# Shaping a nanobody against an anti-sigma factor antagonist

A leucine lies in a loop just past the end of a helix, amid a patch of mostly small and nonpolar side chains. This patch, on an anti-sigma factor antagonist from a Leptospiraceae bacterium, is the site for our nanobody.

Target sequence: MVEFEHINHPTHTIIALKGEVDLYGVGDLKKELMKYIEENKDSINSLAIDMSQLKYMDSSGIALMANLQKKVKAQGGKFYLLAVNEDIMNVLRLSALDSFFNIHESADALP

Starting nanobody: EVQLVESGGGLVQAGGSLRLSCVASGITLEDRSLAWYRQPPGNERDWVATIYLERTVYADSVKGRFTVSRDNAKNTLYLQMNSLEPEDTATYYCWDLFDEIWGQGTLVTVSS

This is the structural model for those sequences.
């Protein structure tokens, strides 16, 4: 089961994911995140997904991240992934998407 | 509607070759992460190979024997399988990560 919360930040919209993102839970997460991005499209200049508390993500979760990046970029914004651990990095590599995303260690490292 | 349709499966002797095709309609395959998976009888679906732009990644069990490629003009993903072994027997599926779409599969049987 995956949960998310907004993290206060002066210049970036940061959403922290907790738990696991897999085929069974990704649909609900997608609906909530896409709704949030659409409702806040005029105020989102950048969106970062903080994965520091994420235990697991499979290819369905990677697909969600790719679709979020597309939506944010289509609105003129920037998209980042934060705190990607080695297990998740391996899923990115298997998807040939390890260089597709802007990845940083933490919100403090964002430009 | 978006569809992926695999073809090219069949019965082949060990050591032989097959080329699988995955034809897309309703989407273009350019600029997408596309993969082949296979499901041996009675087992889980296993990843085989992925292509994104010019990058290819292969499972260790198939490196050097299988080649994934894409023909953008034909909107088709290919899997060239050489030096086939009985362990390669499976239903092969193509997968489009971005739209999360599976094909229906094509059966490959490798006889000893």
């Amino acid at each position: 089961m995956v949960e998310f919360e907004h993290i206060n930040h002066p210049t970036h919209t940061i959403i922290a994911l907790k738990g696991e993102v897999d085929l069974y839970g990704v649909g609900d997460l997608k609906k909530e995140l896409m709704k949030y991005i659409e409702e806040n499209k005029d105020s989102i200049n950048s969106l970062a997904i903080d994965m520091s508390q994420l235990k697991y993500m499979d290819s369905s979760g990677i697909a969600l991240m790719a679709n979020l990046q597309k939506k944010v970029k289509a609105q003129g914004g920037k998209f980042y992934l934060l705190a990607v651990n080695e297990d998740i990095m391996n899923v990115l590599r298997l998807s040939a998407l390890d260089s597709f995303f802007n990845i940083h260690e933490s919100a403090d490292a964002l430009p | 509607e978006v569809q992926l349709v695999e073809s090219g499966g069949g019965l082949v002797q060990a050591g032989g070759s097959l080329r699988l095709s995955c034809v897309a309609s309703g989407i273009t395959l350019e600029d997408r992460s596309l993969a082949w998976y296979r499901q041996p009888p009675g087992n889980e679906r296993d990843w085989v190979a992925t292509i994104y732009l010019e990058r290819t990644v292969y499972a260790d069990s198939v490196k050097g024997r299988f080649t994934v490629s894409r023909d953008n003009a034909k909107n088709t993903l290919y899997l060239q399988m050489n030096s086939l072994e009985p362990e390669d027997t499976a239903t092969y599926y193509c997968w489009d990560l971005f739209d999360e779409i599976w094909g229906q599969g094509t059966l490959v049987t490798v006889s000893s």

Every structure and binding outcome here is computed rather than measured. Numbering runs sequentially along each chain, not by an antibody scheme, and residues are the binder's unless marked as the target's.

At the start, CDR2 lies along target residues L94 to F100, helped by S33 of CDR1 and framework W47, while CDR3 reaches the helix bearing target A63. Each design is made from the current lead, the best so far, and its substitutions are kept only if predicted binding improves.

## The edges of CDR1 and CDR3

Is the nanobody improved by R32→E + E100→Q? The prediction says so, and this design becomes the current lead. R32 sits near the like charge of target K70, whereas E32 has no lasting contact. Q100 keeps the glutamate's contact with target A63 and adds target S60. Relief of repulsion, the added packing or both could be responsible.

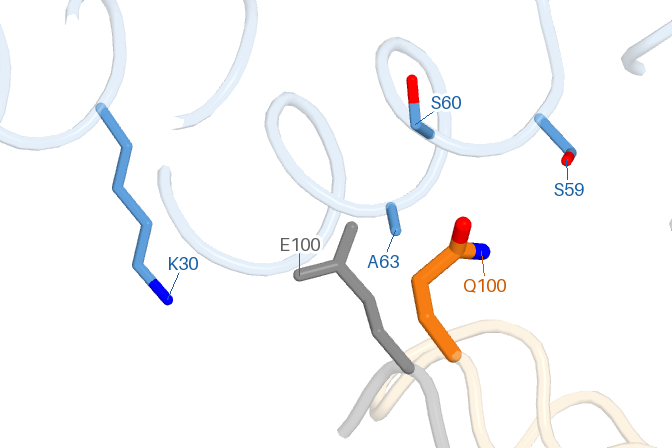
E100→Q near target S59, S60 and A63, with the old side chain gray, the new one orange and target residues blue. The close-ups each come from a single predicted structure, whose polar contacts are dashed; the text goes by what most predictions agree on, which may be fewer bonds.

## The loops over the nonpolar patch

Would the Y52→F + L97→P design bind more weakly than the current lead, or more strongly? Far more weakly, by prediction. In the lead, Y52 rests against target A96, L97 and F100, and binder L97 against target S59 and A63. The variant cannot be placed reliably, so the lost hydroxyl and proline's constraint on CDR3 are only possible causes.

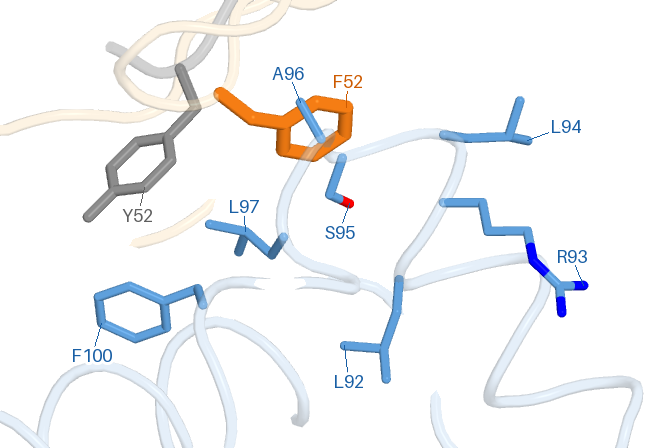
Y52→F laid onto the lead's pose, near target A96, L97 and F100.

What does Y52→F + E54→D + Q100→E do to binding? It sharply impairs predicted binding, leaving no dependable pose. E54 has no steady partner to lose, but Q100→E returns a charge beside target A63, and Y52 again loses its hydroxyl. Even conservative substitutions can be costly together.

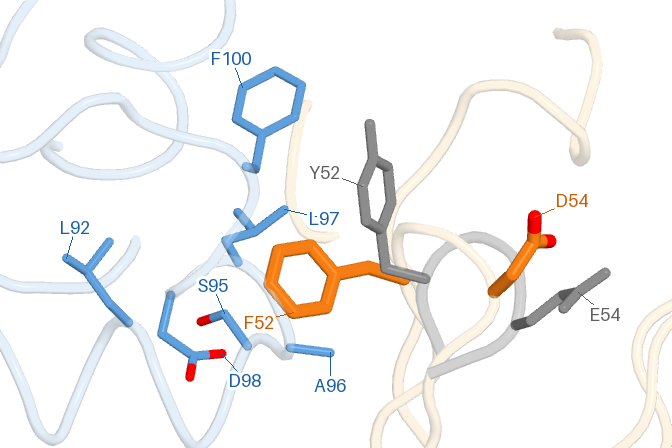
Y52→F + E54→D laid onto the lead's pose, near target A96, L97, D98 and F100.

Does S33→R + T50→E + F98→Y make a better binder? It appears not; modelled binding is far worse and the placement uncertain. In the lead, S33 and T50 hydrogen-bond to the backbone of target S95 and L94, respectively, while F98 meets target A66, K70 and L97. Long, charged side chains probably fit poorly where short hydroxyl-bearing ones approach the backbone.

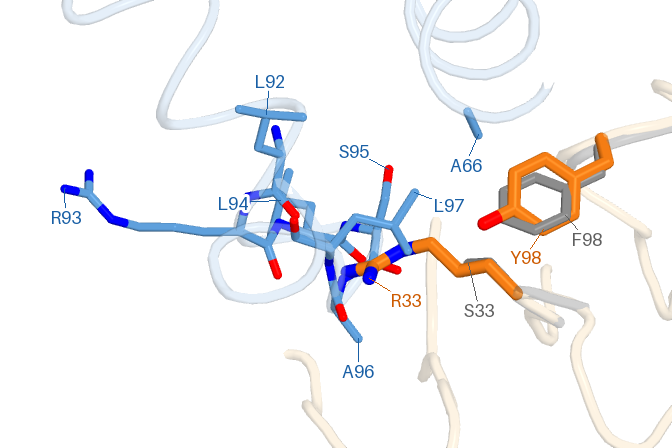
F98→Y + S33→R laid onto the lead's pose, near target A66, S95 and L97.

Would V57→L + L97→G weaken binding or strengthen it? Weaken it greatly, the model suggests, with no settled pose. Leucine adds bulk where V57 already touches target A96. Glycine removes the side chain that covers target S59 and A63, and may also loosen CDR3.

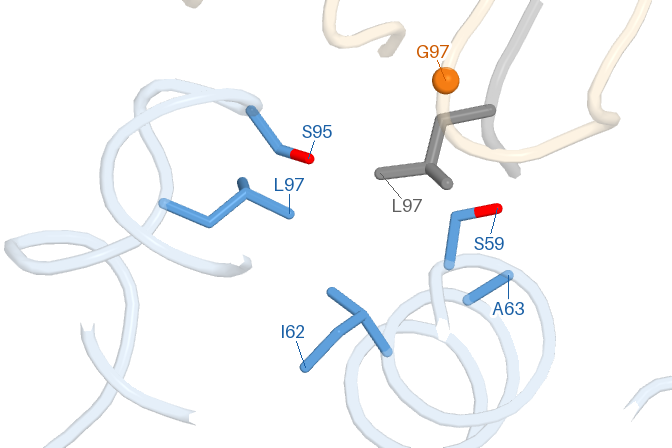
L97→G near target S59, I62 and A63.

How does R55→K + Q100→R affect binding? Predicted binding falls steeply, and no trustworthy complex emerges. R55 forms a salt bridge with target D98 and hydrogen bonds to target S99 and the backbone of target A96. Lysine keeps the charge with less hydrogen-bonding capacity, while R100 brings bulk and charge toward target S60 and A63. This design cannot separate the effects.

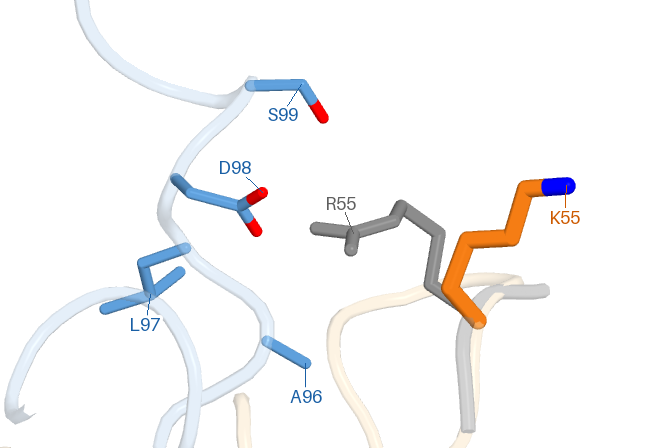
R55→K laid onto the lead's pose, near target A96, D98 and S99.

Is the binder improved by D31→T + S33→P + Y52→I? Apparently not; computed binding is much worse, with no reliable placement. D31 only grazes target K70, so the other positions seem to have more to lose. Proline lacks the hydrogen-bond donors that S33 can offer target S95, and isoleucine cannot reproduce the flat ring of Y52.

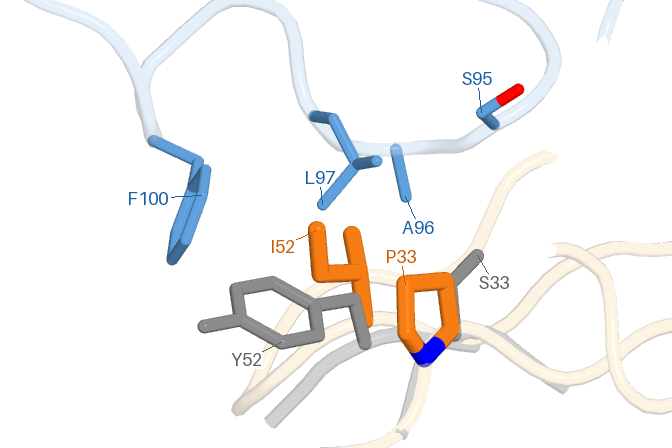
Y52→I + S33→P laid onto the lead's pose, near target S95, A96, L97 and F100.

## CDR2 and the target's aspartate

Would the L53→R + D99→N design bind more weakly or more strongly? More strongly, by prediction, and it becomes the current lead. Neither position steadily touches the target before or after, and F98 loses its contact with target K70, so the contacts do not explain the gain. Both substitutions make the binder more positive, which might contribute.

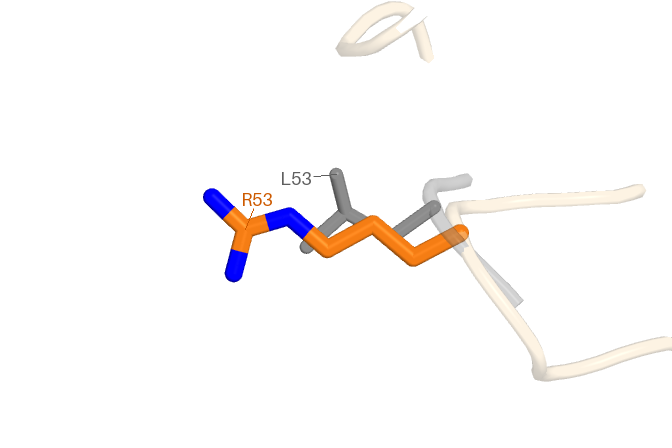
L53→R, with no target residue close enough to be drawn.

What does L34→V + R55→K + T56→I do to binding? It enhances predicted binding, and all three pass into the new lead. K55 retains the salt bridge to target D98 and trades a hydrogen bond with target S99 for packing against target A96. Positions 34 and 56 make no steady contact, though W95 now reaches target S59. No single substitution earns the credit, but lysine is evidently acceptable here, so the earlier loss with R55→K may reflect Q100→R or the different background.

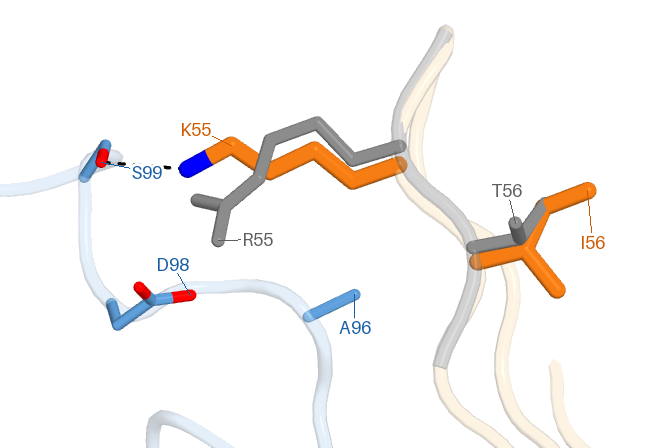
R55→K + T56→I near target A96, D98 and S99.

Does R53→L + K55→R improve the binder? It appears not; predicted binding worsens. R55 still pairs with target D98 but lacks the lysine's contact with target A96, and position 53 remains without a steady partner. The lost packing, the reduced positive charge or both may matter.

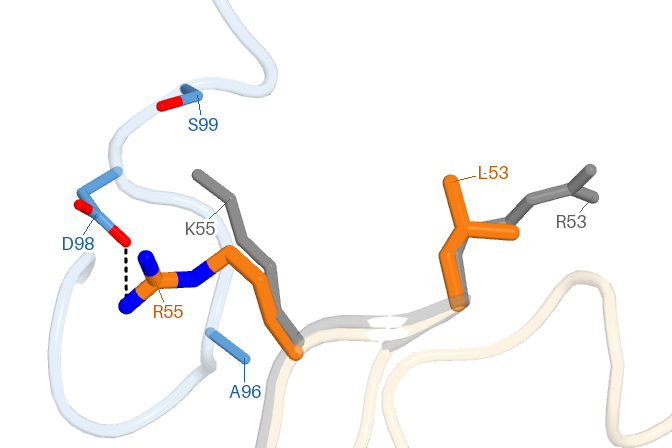
K55→R + R53→L near target A96, D98 and S99.

Would K55→R + V57→L give weaker or stronger binding? Much weaker, according to the model. Arginine again keeps the salt bridge and gives up target A96, while L57 touches target L94 as well as A96. The drop exceeds that of the previous design, which shares K55→R, hinting that leucine fits poorly at 57 despite its added contact.

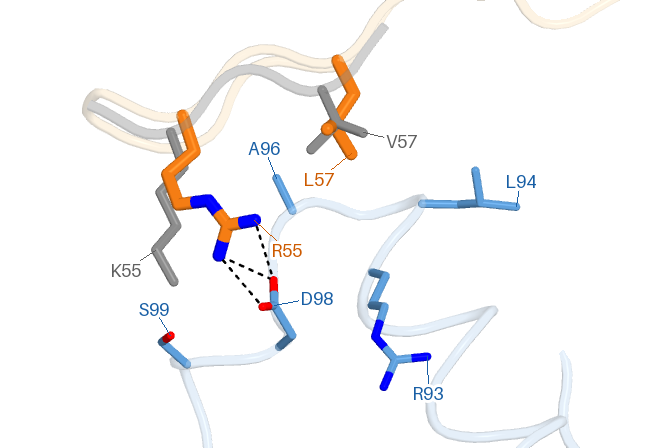
K55→R + V57→L near target L94, A96 and D98.

## CDR3 against the helix

What effect does I51→R + L97→I have? It impairs modelled binding. Position 51 only brushes target A96 either way. Binder L97 nestles among target S59, I62, A63 and L97, whereas I97 meets only target S95. Although T50 gains contact with target A96, isoleucine's branching near the backbone seems to cost CDR3 its fit against the helix.

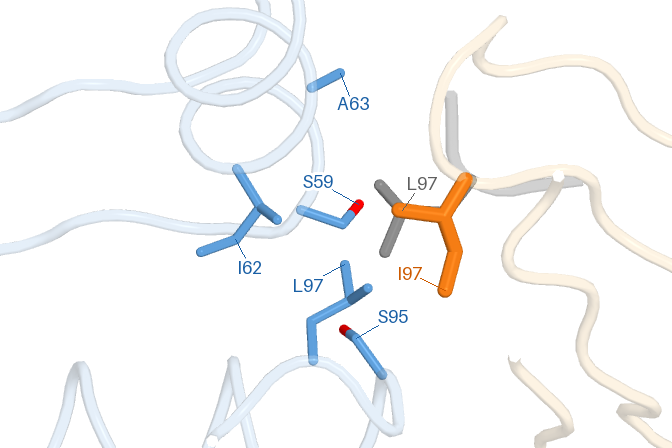
L97→I near target S59, I62, A63, S95 and L97.

Is L97→K + Q100→T an improvement? It seems not; predicted binding is far worse, and the pose is unresolved. Lysine would bring a charge into the leucine's largely nonpolar surroundings, and threonine may be too short to reach target S60 as Q100 does.

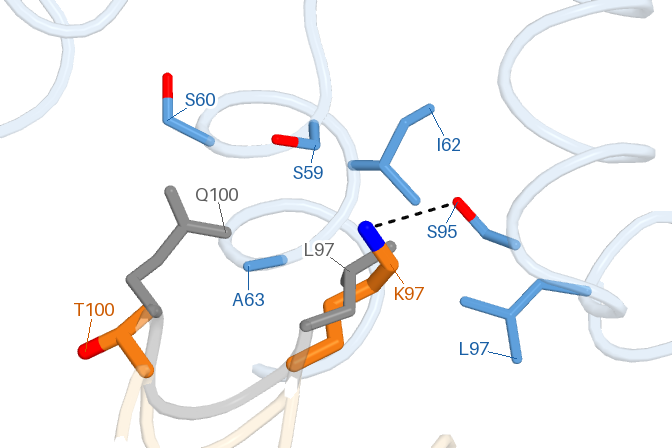
L97→K + Q100→T near target S59, S60, I62 and A63.

Would the T50→H + W95→H + L97→F design bind more weakly or more strongly? Far more weakly, by computation, with no convincing placement. In the lead, T50 bonds to the backbone of target L94, and both W95 and L97 lean on target S59. Rings at 50 and 97 could crowd the interface, while the smaller ring at 95 could fall short.

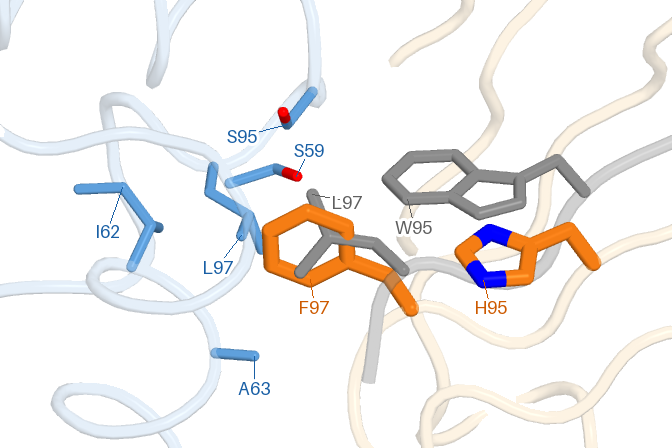
L97→F + W95→H near target S59, I62 and A63.

## The target's loop and its flanks

What does Y52→I + K55→I do to binding? It severely weakens predicted binding, leaving the pose in doubt. The design removes both the ring lying against target A96, L97 and F100 and the charge paired with target D98. Nonpolar bulk alone seems a poor replacement.

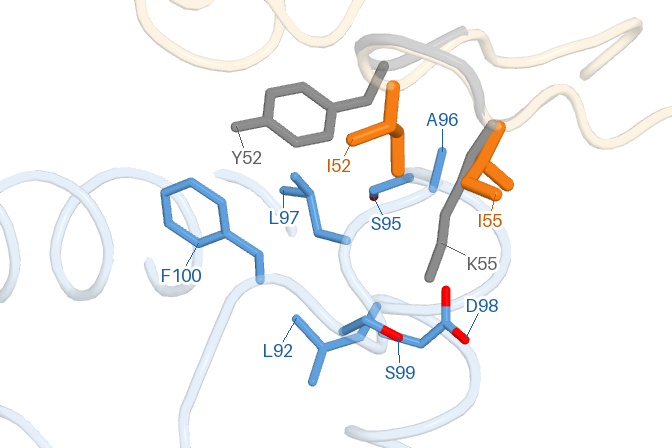
Y52→I + K55→I laid onto the lead's pose, near target A96, L97, D98 and F100.

Is the binder helped by Y52→K + K55→N + F98→D? Apparently not; computed binding drops sharply, and no clear pose forms. Y52 and F98 both cover target L97 and F100, where charged replacements would probably be costly to bury. Asparagine also cannot form the salt bridge to target D98.

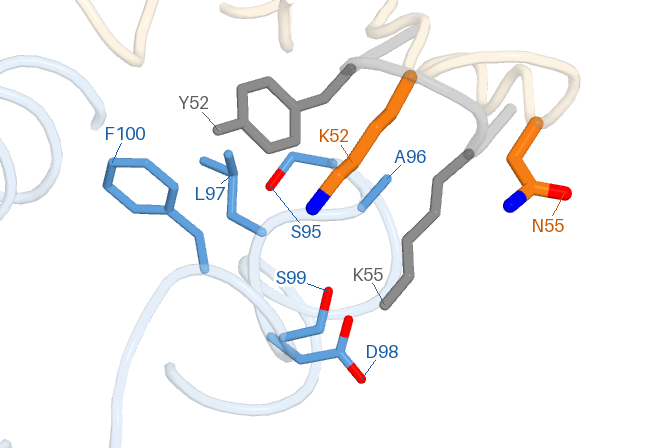
Y52→K + K55→N near target L97, D98 and F100.

Would S33→A + L97→T + Q100→S loosen binding or tighten it? It is expected to loosen it greatly. A33 still touches target L97 but loses the hydrogen bond to target S95. T97 retains only target A63, which S100 merely skims after leaving target S60. A new backbone hydrogen bond between F98 and target N67 apparently cannot compensate for the smaller side chains.

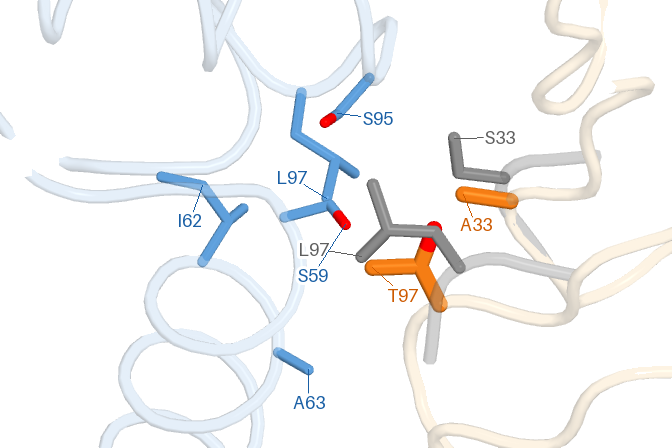
L97→T + S33→A near target I62, A63, S95 and L97.

How does Y52→L + K55→Y change binding? Modelled binding is much poorer, with no dependable arrangement of the chains. Leucine lacks the broad face of Y52, and tyrosine at 55 offers target D98 no countercharge. Either loss could account for the result.

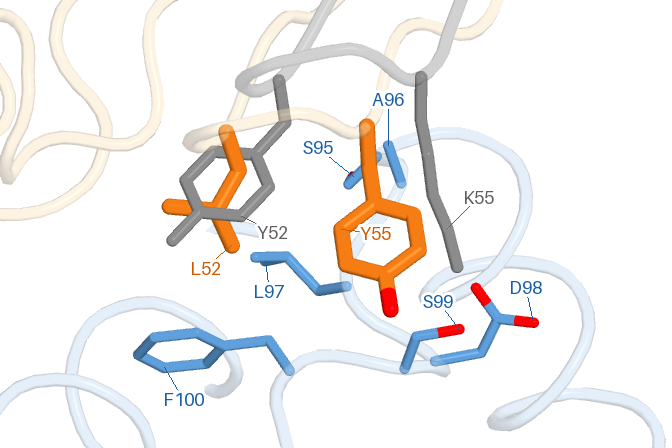
Y52→L + K55→Y near target A96, L97, D98 and F100.

## The whole interface

The best design carries R32→E + L34→V + L53→R + R55→K + T56→I + D99→N + E100→Q. It is predicted to bind far better than the starting nanobody, and its interface is modelled with confidence.

Final nanobody: EVQLVESGGGLVQAGGSLRLSCVASGITLEDESVAWYRQPPGNERDWVATIYREKIVYADSVKGRFTVSRDNAKNTLYLQMNSLEPEDTATYYCWDLFNQIWGQGTLVTVSS

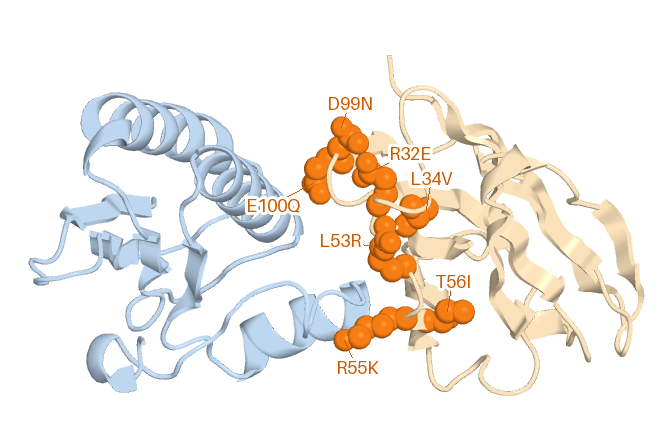
The final complex, with the target pale blue, the binder pale orange and side chains that differ from the start as orange spheres.

What does this target want from a binder? Because every design combines substitutions, preferences at single positions remain inferences. The predictions favor a nonpolar core around target L97, with Y52 and F98 also covering target F100 and a leucine at binder position 97 fitting against target S59, I62 and A63. They favor short hydrogen-bond donors, S33 and T50, at the backbone of target S95 and L94, and a positive side chain at 55 for target D98, with lysine apparently preferable in the final background. W47, compact V57, W95 and neutral Q100 complete the rim.

The same predictions argue against putting charges into the core, replacing Y52, reshaping binder L97, enlarging positions 33, 50 or 57 and, more tentatively, placing a positive charge beside target K70.